Student: What is the target, and where does the binder sit on it?

Tutor: It is the bacterial protein VacJ, possibly just one domain. The site combines helices and loops, with acidic side chains alongside tryptophans and other nonpolar residues. All structures and binding effects here are computed predictions, not experimental measurements.

Student: Here is the target sequence: MVNRGLVLVIAKEPFREWLNSLPDPCDMTLEEINEDSTAYLLPEFEDDKQRDRVLGKFYEMIFEEKLADWWTREEDWPRKRDLRTFKKWFDLQFHSVVEDLAGGLLVDD

And here is the starting design, a 79-residue minibinder: SDEAELAERLREVLEEARDDPEARRRLVRAVVEEYLRGGLTVDRVLKVMKEVRDARPDFQEAMKDGGFGRYFLYRAKRQ

Predicted complex (target, then binder):
Amino acid sequence: MVNRGLVLVIAKEPFREWLNSLPDPCDMTLEEINEDSTAYLLPEFEDDKQRDRVLGKFYEMIFEEKLADWWTREEDWPRKRDLRTFKKWFDLQFHSVVEDLAGGLLVDD
Amino acid sequence: SDEAELAERLREVLEEARDDPEARRRLVRAVVEEYLRGGLTVDRVLKVMKEVRDARPDFQEAMKDGGFGRYFLYRAKRQ
Repeated sequence: MVNRGLVLVIAKEPFREWLNSLPDPCDMTLEEINEDSTAYLLPEFEDDKQRDRVLGKFYEMIFEEKLADWWTREEDWPRKRDLRTFKKWFDLQFHSVVEDLAGGLLVDD
Repeated sequence: SDEAELAERLREVLEEARDDPEARRRLVRAVVEEYLRGGLTVDRVLKVMKEVRDARPDFQEAMKDGGFGRYFLYRAKRQ
């Protein structure tokens, strides 16, 4: 068990609508968008209070990473990116126990 | 490898179309279409694009303006 929590971030309809409003739309479905949703490692949390505090610290970074991963032109990003909007745009699956079966050094590319 | 080739091709396009955003978008699309058709996944192509982008500040700026993310690649794959 590693000293990390995890959140799986699953796009909801508002994200799909924004994505398909971009130039030259290709009408991606939620199924296609969520084929391999990103999991983010977080500082560990033991209860709902700690989880909410951790989310409050990282949601902006996650939101921006999601937007940049799909469309790098920031002027097309939603202007309002507060926590309420984040929760409307994404379904969040939190996990307090993460097992690293591979072991070894985690590297960041 | 196909990924190493893709990286080199992308660097060449970014240098060739340095001052022409429209040409840059067109050429980048043509290159990524070739490698997607050749069997690389969107995830692998995106990884290479991010590596090329992040290696140089001038490439960072050039690629940011083009909207070069998963949506761009998915459109290229659907041709």

How do they meet?

Tutor: The binder's fourth helix and following loop hydrogen-bond through their backbone to target Thr72. Its fifth helix lies against target Asp69 to Trp71 and the stretch from Leu19 to Glu32. This design is our first baseline, the best so far against which each candidate is judged.

Student: What does changing the binder by Glu5Ala/Glu12Asp/Tyr74Phe do?

Tutor: The combination is predicted to be tolerated, with no real gain, so the baseline stays. Positions 5 and 12, in the first helix, make no lasting target contact. In the fifth helix, Tyr74 rests on target Met28, and Phe74 also reaches Cys26 and Glu32. Meanwhile, binder Lys64 loses its backbone hydrogen bond to target Thr72.

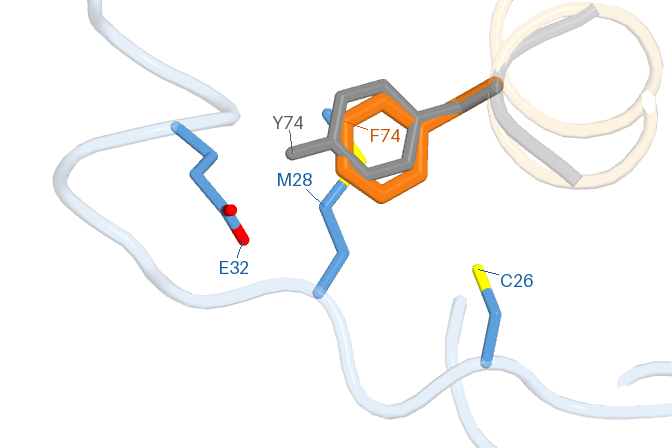
Tyr74Phe near target Cys26, Met28 and Glu32, with the old side chain gray, the new one orange and target residues blue. The close-ups each come from a single predicted structure, whose polar contacts are dashed; a bond that most other predictions lack is treated as absent in the text.

Student: What about Tyr71Gln, also in the fifth helix?

Tutor: That is expected to help, and it becomes the baseline. Tyr71 spreads across target Leu19, Leu22, Pro25, Cys26, Met28, Trp70 and Trp71, and hydrogen-bonds to Asn20 and the Cys26 backbone. The smaller glutamine packs only against Leu19 and the tryptophans, but adds a hydrogen bond to the Leu19 backbone. That bond may contribute, though the reduced packing makes the gain hard to explain.

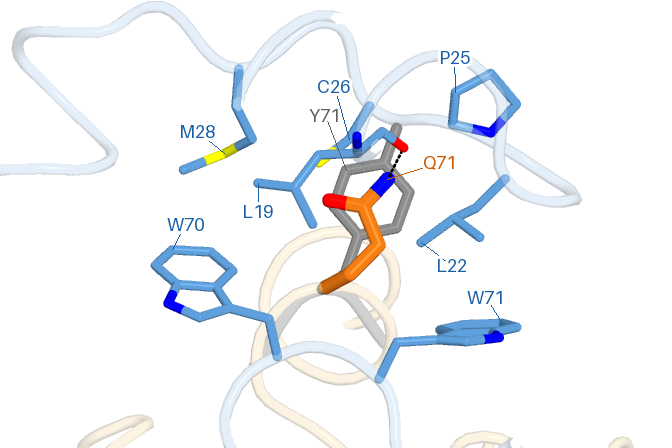
Tyr71Gln among target Leu19, Leu22, Pro25, Cys26, Met28, Trp70 and Trp71.

Student: And Lys47Glu, in the third helix?

Tutor: It is predicted to be very damaging. Lys47 only grazes target Asp109, and the glutamate finds no steady partner. Elsewhere, binder Asp65 loses its salt bridge to target Arg73, and binder Gln71 stops packing against target Trp70. Turning a positive charge negative may be unfavorable near so acidic a target.

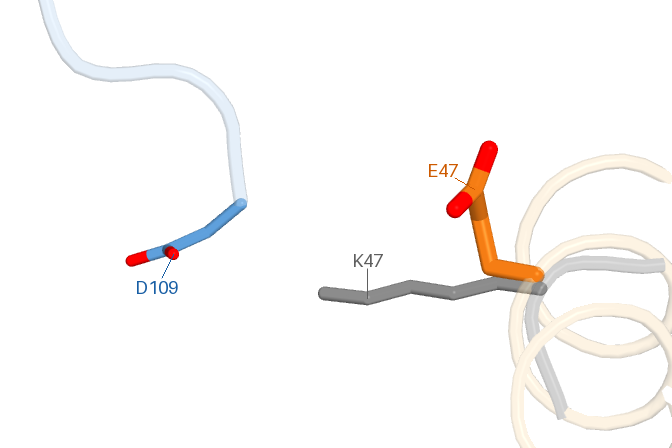
Lys47Glu and target Asp109.

Student: How does Tyr74Phe fare alone?

Tutor: On this baseline it is expected to hurt a lot. Either ring lies against target Met28 and Trp70, so local packing does not explain why. Removing the hydroxyl coincides with losses elsewhere, again the salt bridge from binder Asp65 and the packing of binder Gln71 on target Trp70. In the earlier candidate, the accompanying changes may have masked a cost.

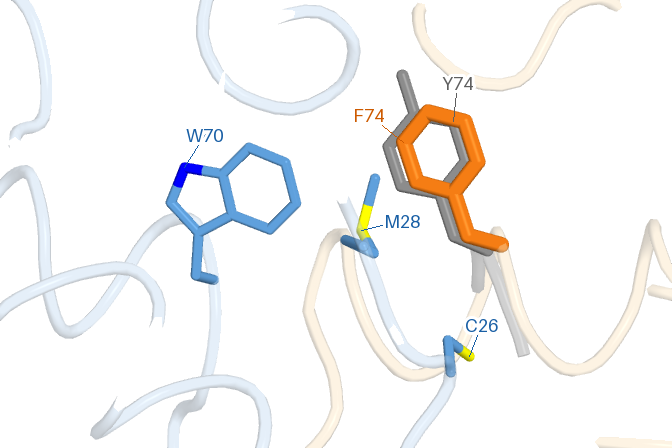
Tyr74Phe beside target Cys26, Met28 and Trp70.

Student: What happens with Gly67Asn/Arg70Met/Arg75Met?

Tutor: Together they are predicted to be severely damaging, and no reliable binding pose emerges. In the baseline, the backbone of loop residue Gly67 bonds to target Thr72, while Arg70 and Arg75 on the fifth helix form salt bridges with target Asp69 and Asp24. Methionine keeps much of arginine's length but has no charge. That is a plausible cause, although the changes cannot be separated here.

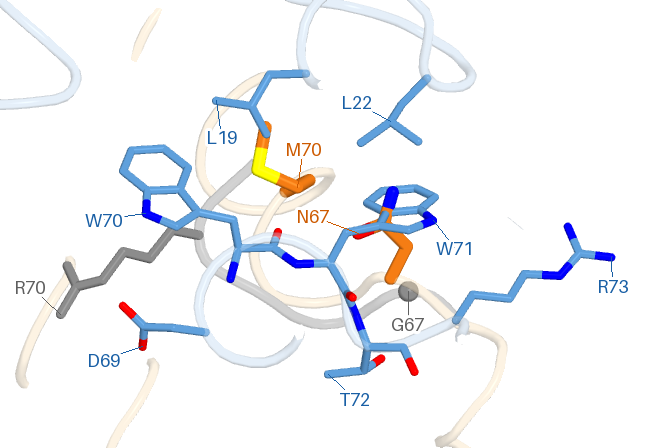
Arg70Met and Gly67Asn overlaid on the baseline pose, near target Asp69, Trp70, Trp71 and Thr72.

Student: And Lys64Leu/Gly67Phe/Arg78Val?

Tutor: This set is expected to hurt badly, leaving the binder's placement uncertain. Lys64, in the fourth helix, pairs with target Glu74, and Arg78, near the binder's end, pairs with target Glu32. Nonpolar replacements can make neither salt bridge, and phenylalanine may crowd the loop. Any of these could be responsible.

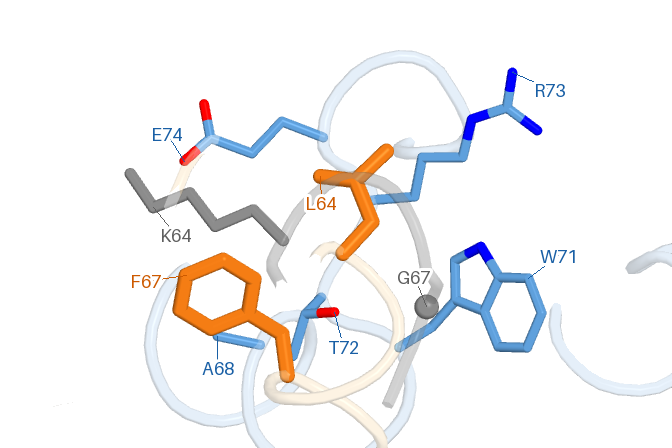
Lys64Leu and Gly67Phe overlaid on the baseline pose, near target Trp71, Thr72, Arg73 and Glu74.

Student: What does Leu46Ile do in the third helix?

Tutor: The change is predicted to be strongly damaging. Leu46 just brushes target Asp69, isoleucine makes no lasting contact, and binder Asp65 loses its bridge to target Arg73. Those differences seem small for such an effect. Isoleucine branches closer to the backbone, so it may disturb the binder's own helix packing.

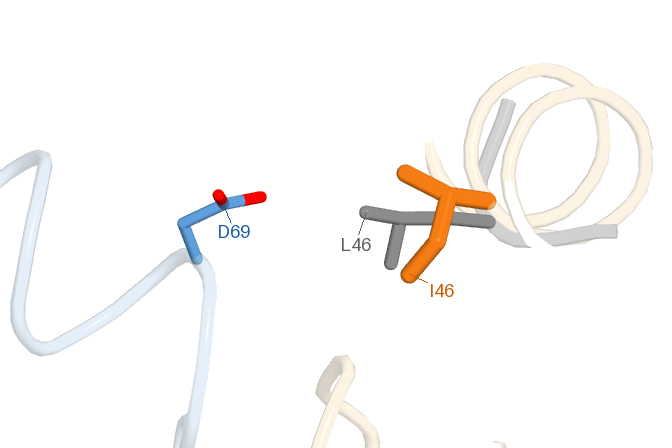
Leu46Ile and target Asp69.

Student: How about Ala30Val/Gln71Pro/Arg78Glu?

Tutor: Expect it to hurt greatly, with no trustworthy pose predicted. Ala30, in the second helix, has no steady target contact. Proline at 71 lacks both the side-chain amide that bonds to target Leu19 and a backbone NH, which matters where the main chain pairs with target Trp70. Glu78 would face target Glu32 with a like charge. Both are suspects, but neither is isolated.

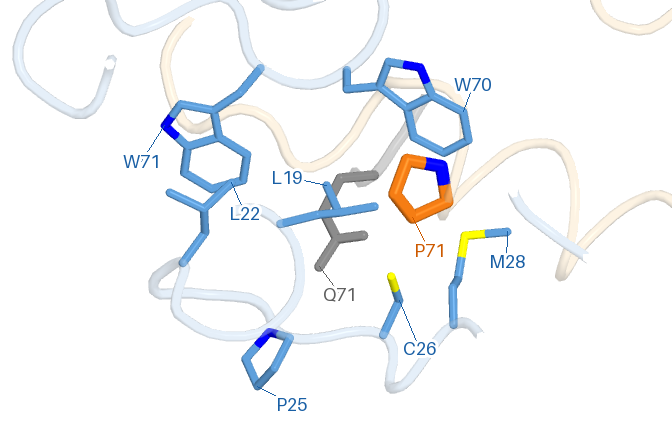
Gln71Pro among target Leu19, Leu22, Cys26, Met28, Trp70 and Trp71.

Student: What about Arg75Met by itself?

Tutor: It is predicted to be highly damaging. Arg75 lies against target Asp24 and Cys26 and forms a salt bridge with Asp24. Methionine packs against Pro25 and Cys26 but cannot keep that bridge. Binder Arg25 picks up Asp24 instead, while binder Lys64 loses its bonds to target Thr72, Arg73 and Glu74. I infer that the charge at 75 helps hold the whole interface in register.

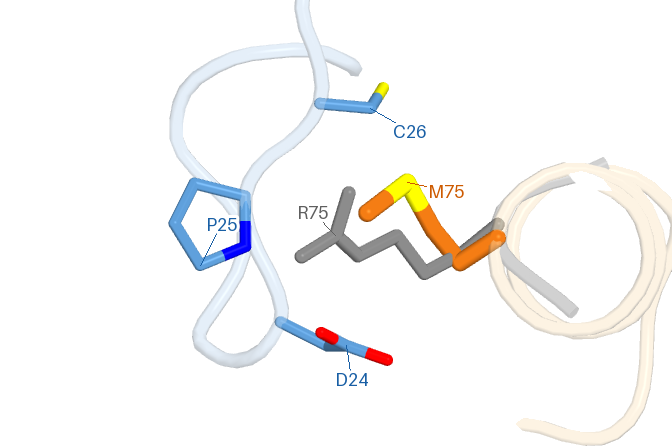
Arg75Met beside target Asp24, Pro25 and Cys26.

Student: What comes of Glu5Ala/Glu12Asp/Gln71Tyr?

Tutor: This candidate is predicted to be advantageous, and it becomes the baseline with all its changes. Tyr71 keeps the hydrogen bond that glutamine makes to the target's Leu19 backbone, regains those to Asn20 and the Cys26 backbone, and again covers Leu22, Cys26 and Met28. Binder Arg75 recovers its contacts with target Pro23 and Trp71.

Tyrosine suits a nonpolar patch with polar edges, but it cannot take sole credit, since the starting design has it too. Ala5 and Asp12 still make no steady target contact, so their influence is presumably indirect.

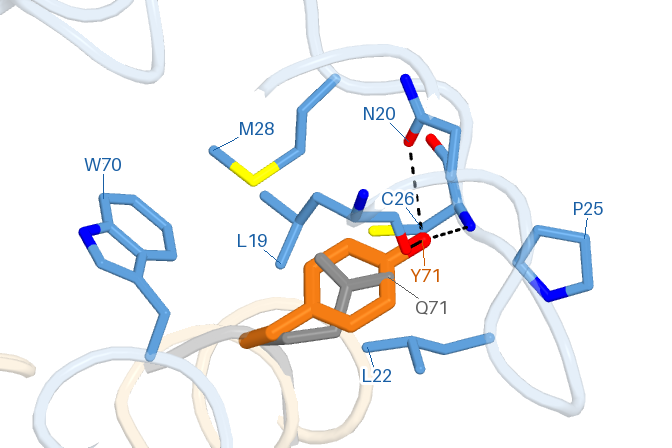
Gln71Tyr among target Leu19, Asn20, Leu22, Cys26, Met28 and Trp70.

Student: And Leu46Arg/Met63Ser/Arg78Tyr?

Tutor: These are expected to hurt substantially, and the prediction settles on no clear pose. Tyr78 cannot reproduce arginine's salt bridge to target Glu32 and may lose its bond to the Cys26 backbone. Met63, in the fourth helix, bonds to target Thr72 through its backbone, which serine could also do. However, replacing Met63 and Leu46 with polar residues might loosen the binder's fold.

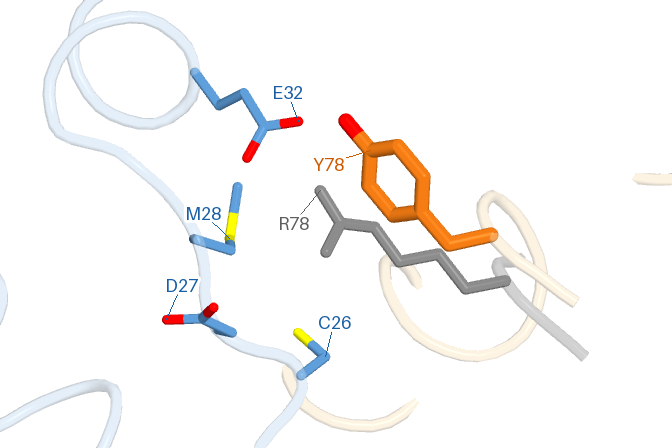
Arg78Tyr overlaid on the baseline pose, near target Cys26, Asp27, Met28 and Glu32.

Student: What of Arg70Met/Phe72Asn/Tyr74Phe?

Tutor: The prediction is that they are very damaging, with no dependable pose. All lie in the fifth helix. Met70 gives up the charge that pairs with target Asp69, and Phe74 repeats a change that is costly alone on the previous baseline. Phe72 only skims target Trp70 and Trp71, so asparagine there may matter more for the binder's own packing.

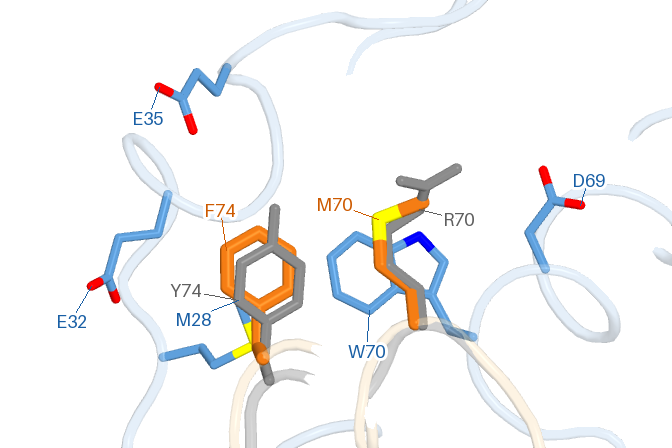
Arg70Met and Tyr74Phe near target Met28, Glu32, Glu35, Asp69 and Trp70.

Student: How does Lys64Tyr/Asp65Glu/Gly69Lys do?

Tutor: It is expected to hurt severely, and the binder is not placed with confidence. Tyr64 cannot form lysine's salt bridge with target Glu74. Asp65 has only slight contact with target Arg73, and glutamate keeps its charge. Gly69 sits in the loop, close to target Asp69 through Thr72, where a long lysine may not fit. The individual effects remain unresolved.

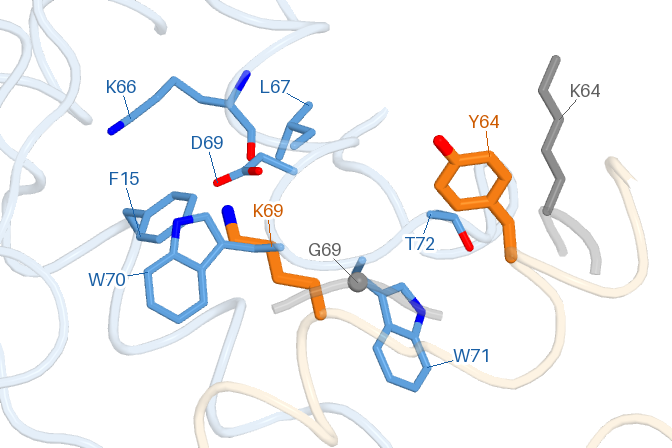
Lys64Tyr and Gly69Lys overlaid on the baseline pose, near target Asp69, Trp70, Trp71 and Thr72.

Student: What does Lys47Glu do on this baseline?

Tutor: Once more it is predicted to be strongly damaging. Neither side chain has a steady target contact, and binder Asp65 even gains a salt bridge to target Arg73, so the contacts offer no explanation. Longer-range repulsion or an effect within the binder would fit both results at this position.

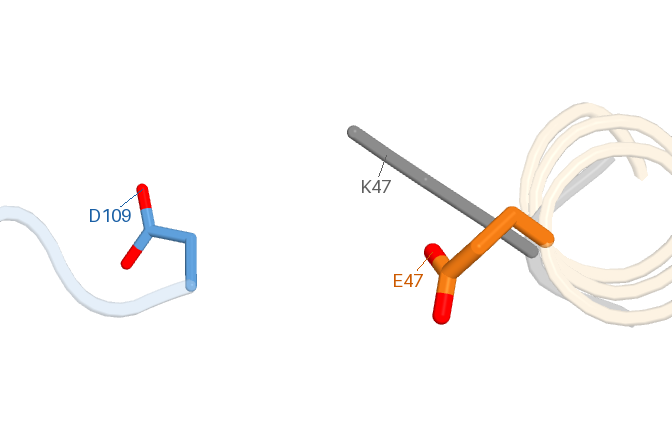
Lys47Glu shown with target Asp109.

Student: And Asp65Ser/Gly67Arg/Tyr71Pro?

Tutor: That combination is expected to hurt a great deal, yielding no convincing pose. Proline removes the ring that spans target Leu19, Leu22, Met28 and the tryptophans, and may disrupt the backbone bond to Trp70. Ser65 drops a negative charge near target Arg73, while Arg67 brings bulk and positive charge near the same residue. The blame cannot be divided.

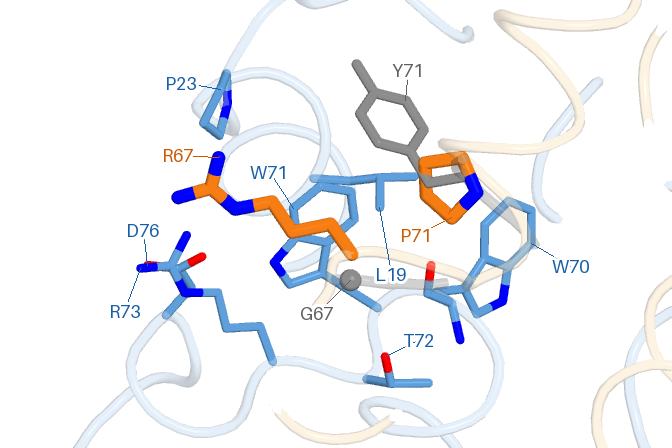
Tyr71Pro and Gly67Arg overlaid on the baseline pose, near target Leu19, Trp70, Trp71, Thr72 and Arg73.

Student: What about Phe68Ile/Arg70Val/Arg75Glu?

Tutor: Those changes are predicted to be highly damaging, and the pose becomes unreliable. Val70 cannot bridge to target Asp69, and Glu75 would turn attraction to target Asp24 into repulsion. Phe68 bonds to target Thr72 through its backbone, so isoleucine might act by reshaping the loop. The damage agrees with the Arg75Met result, without showing which change dominates.

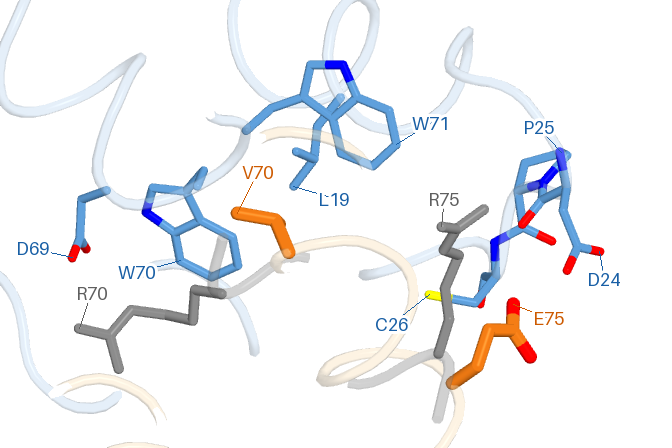
Arg75Glu and Arg70Val overlaid on the baseline pose, near target Asp24, Cys26, Asp69 and Trp70.

Student: And Gly67Arg alone?

Tutor: It is expected to hurt badly, enough by itself to leave no credible pose. Gly67 makes only light contact with target Trp71, Thr72 and Arg73. Candidates with asparagine or phenylalanine there also fare poorly, though they carry other changes. The loop probably needs glycine's small size or its unusual backbone freedom.

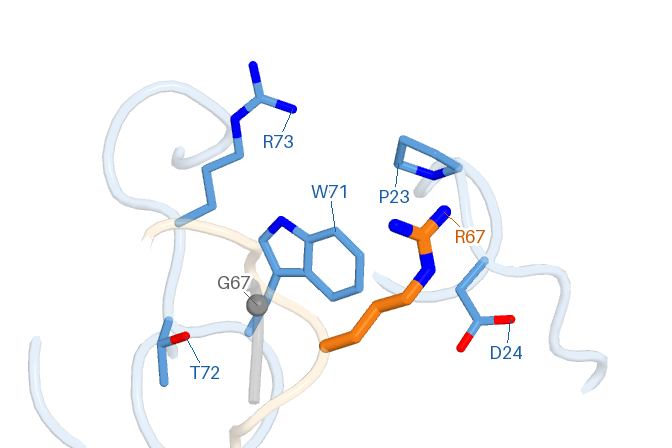
Gly67Arg near target Pro23, Asp24, Trp71, Thr72 and Arg73.

Student: Which design is best overall?

Tutor: The one carrying Glu5Ala/Glu12Asp, with tyrosine restored at 71: SDEAALAERLRDVLEEARDDPEARRRLVRAVVEEYLRGGLTVDRVLKVMKEVRDARPDFQEAMKDGGFGRYFLYRAKRQ

It is predicted to be far better than the start, with a confidently modelled interface. Its only differences from the start lie away from the target, so direct contacts do not explain the gain, and their separate contributions are unknown.

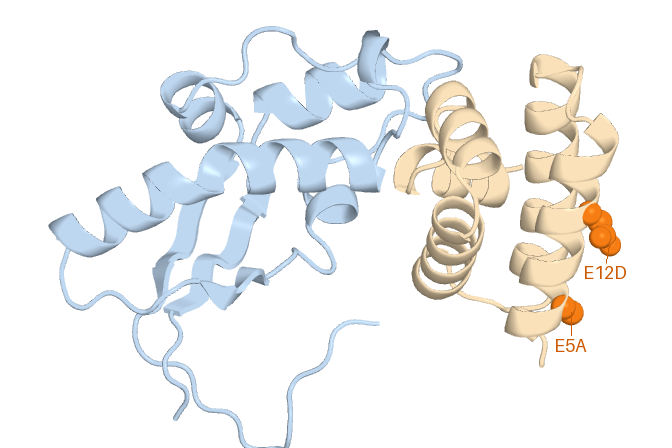
The final complex, with the target pale blue, the binder pale orange and side chains that differ from the start as orange spheres.

Student: So what does this target want from a binder?

Tutor: The predictions favor positive side chains facing its acidic ones: binder Arg75 at target Asp24, Arg78 at Glu32, Lys64 at Glu74, and Arg70 and Lys50 at Asp69. Of these, only Arg75 is tested alone. They also favor backbone hydrogen bonds from binder positions 63, 64 and 68 to target Thr72, and from 70 and 71 to target Trp70.

Binder position 71 suits a side chain that can both pack and hydrogen-bond near target Leu19: tyrosine in the best design, though glutamine also does well. Tyrosine is preferred at 74, against target Met28 and Trp70. The predictions argue against replacing the binder's Gly67, neutralizing Arg75, or introducing Glu47 or Ile46, and less directly against proline at 71 or bulk at 69. Even positions with little target contact can weigh heavily on predicted binding.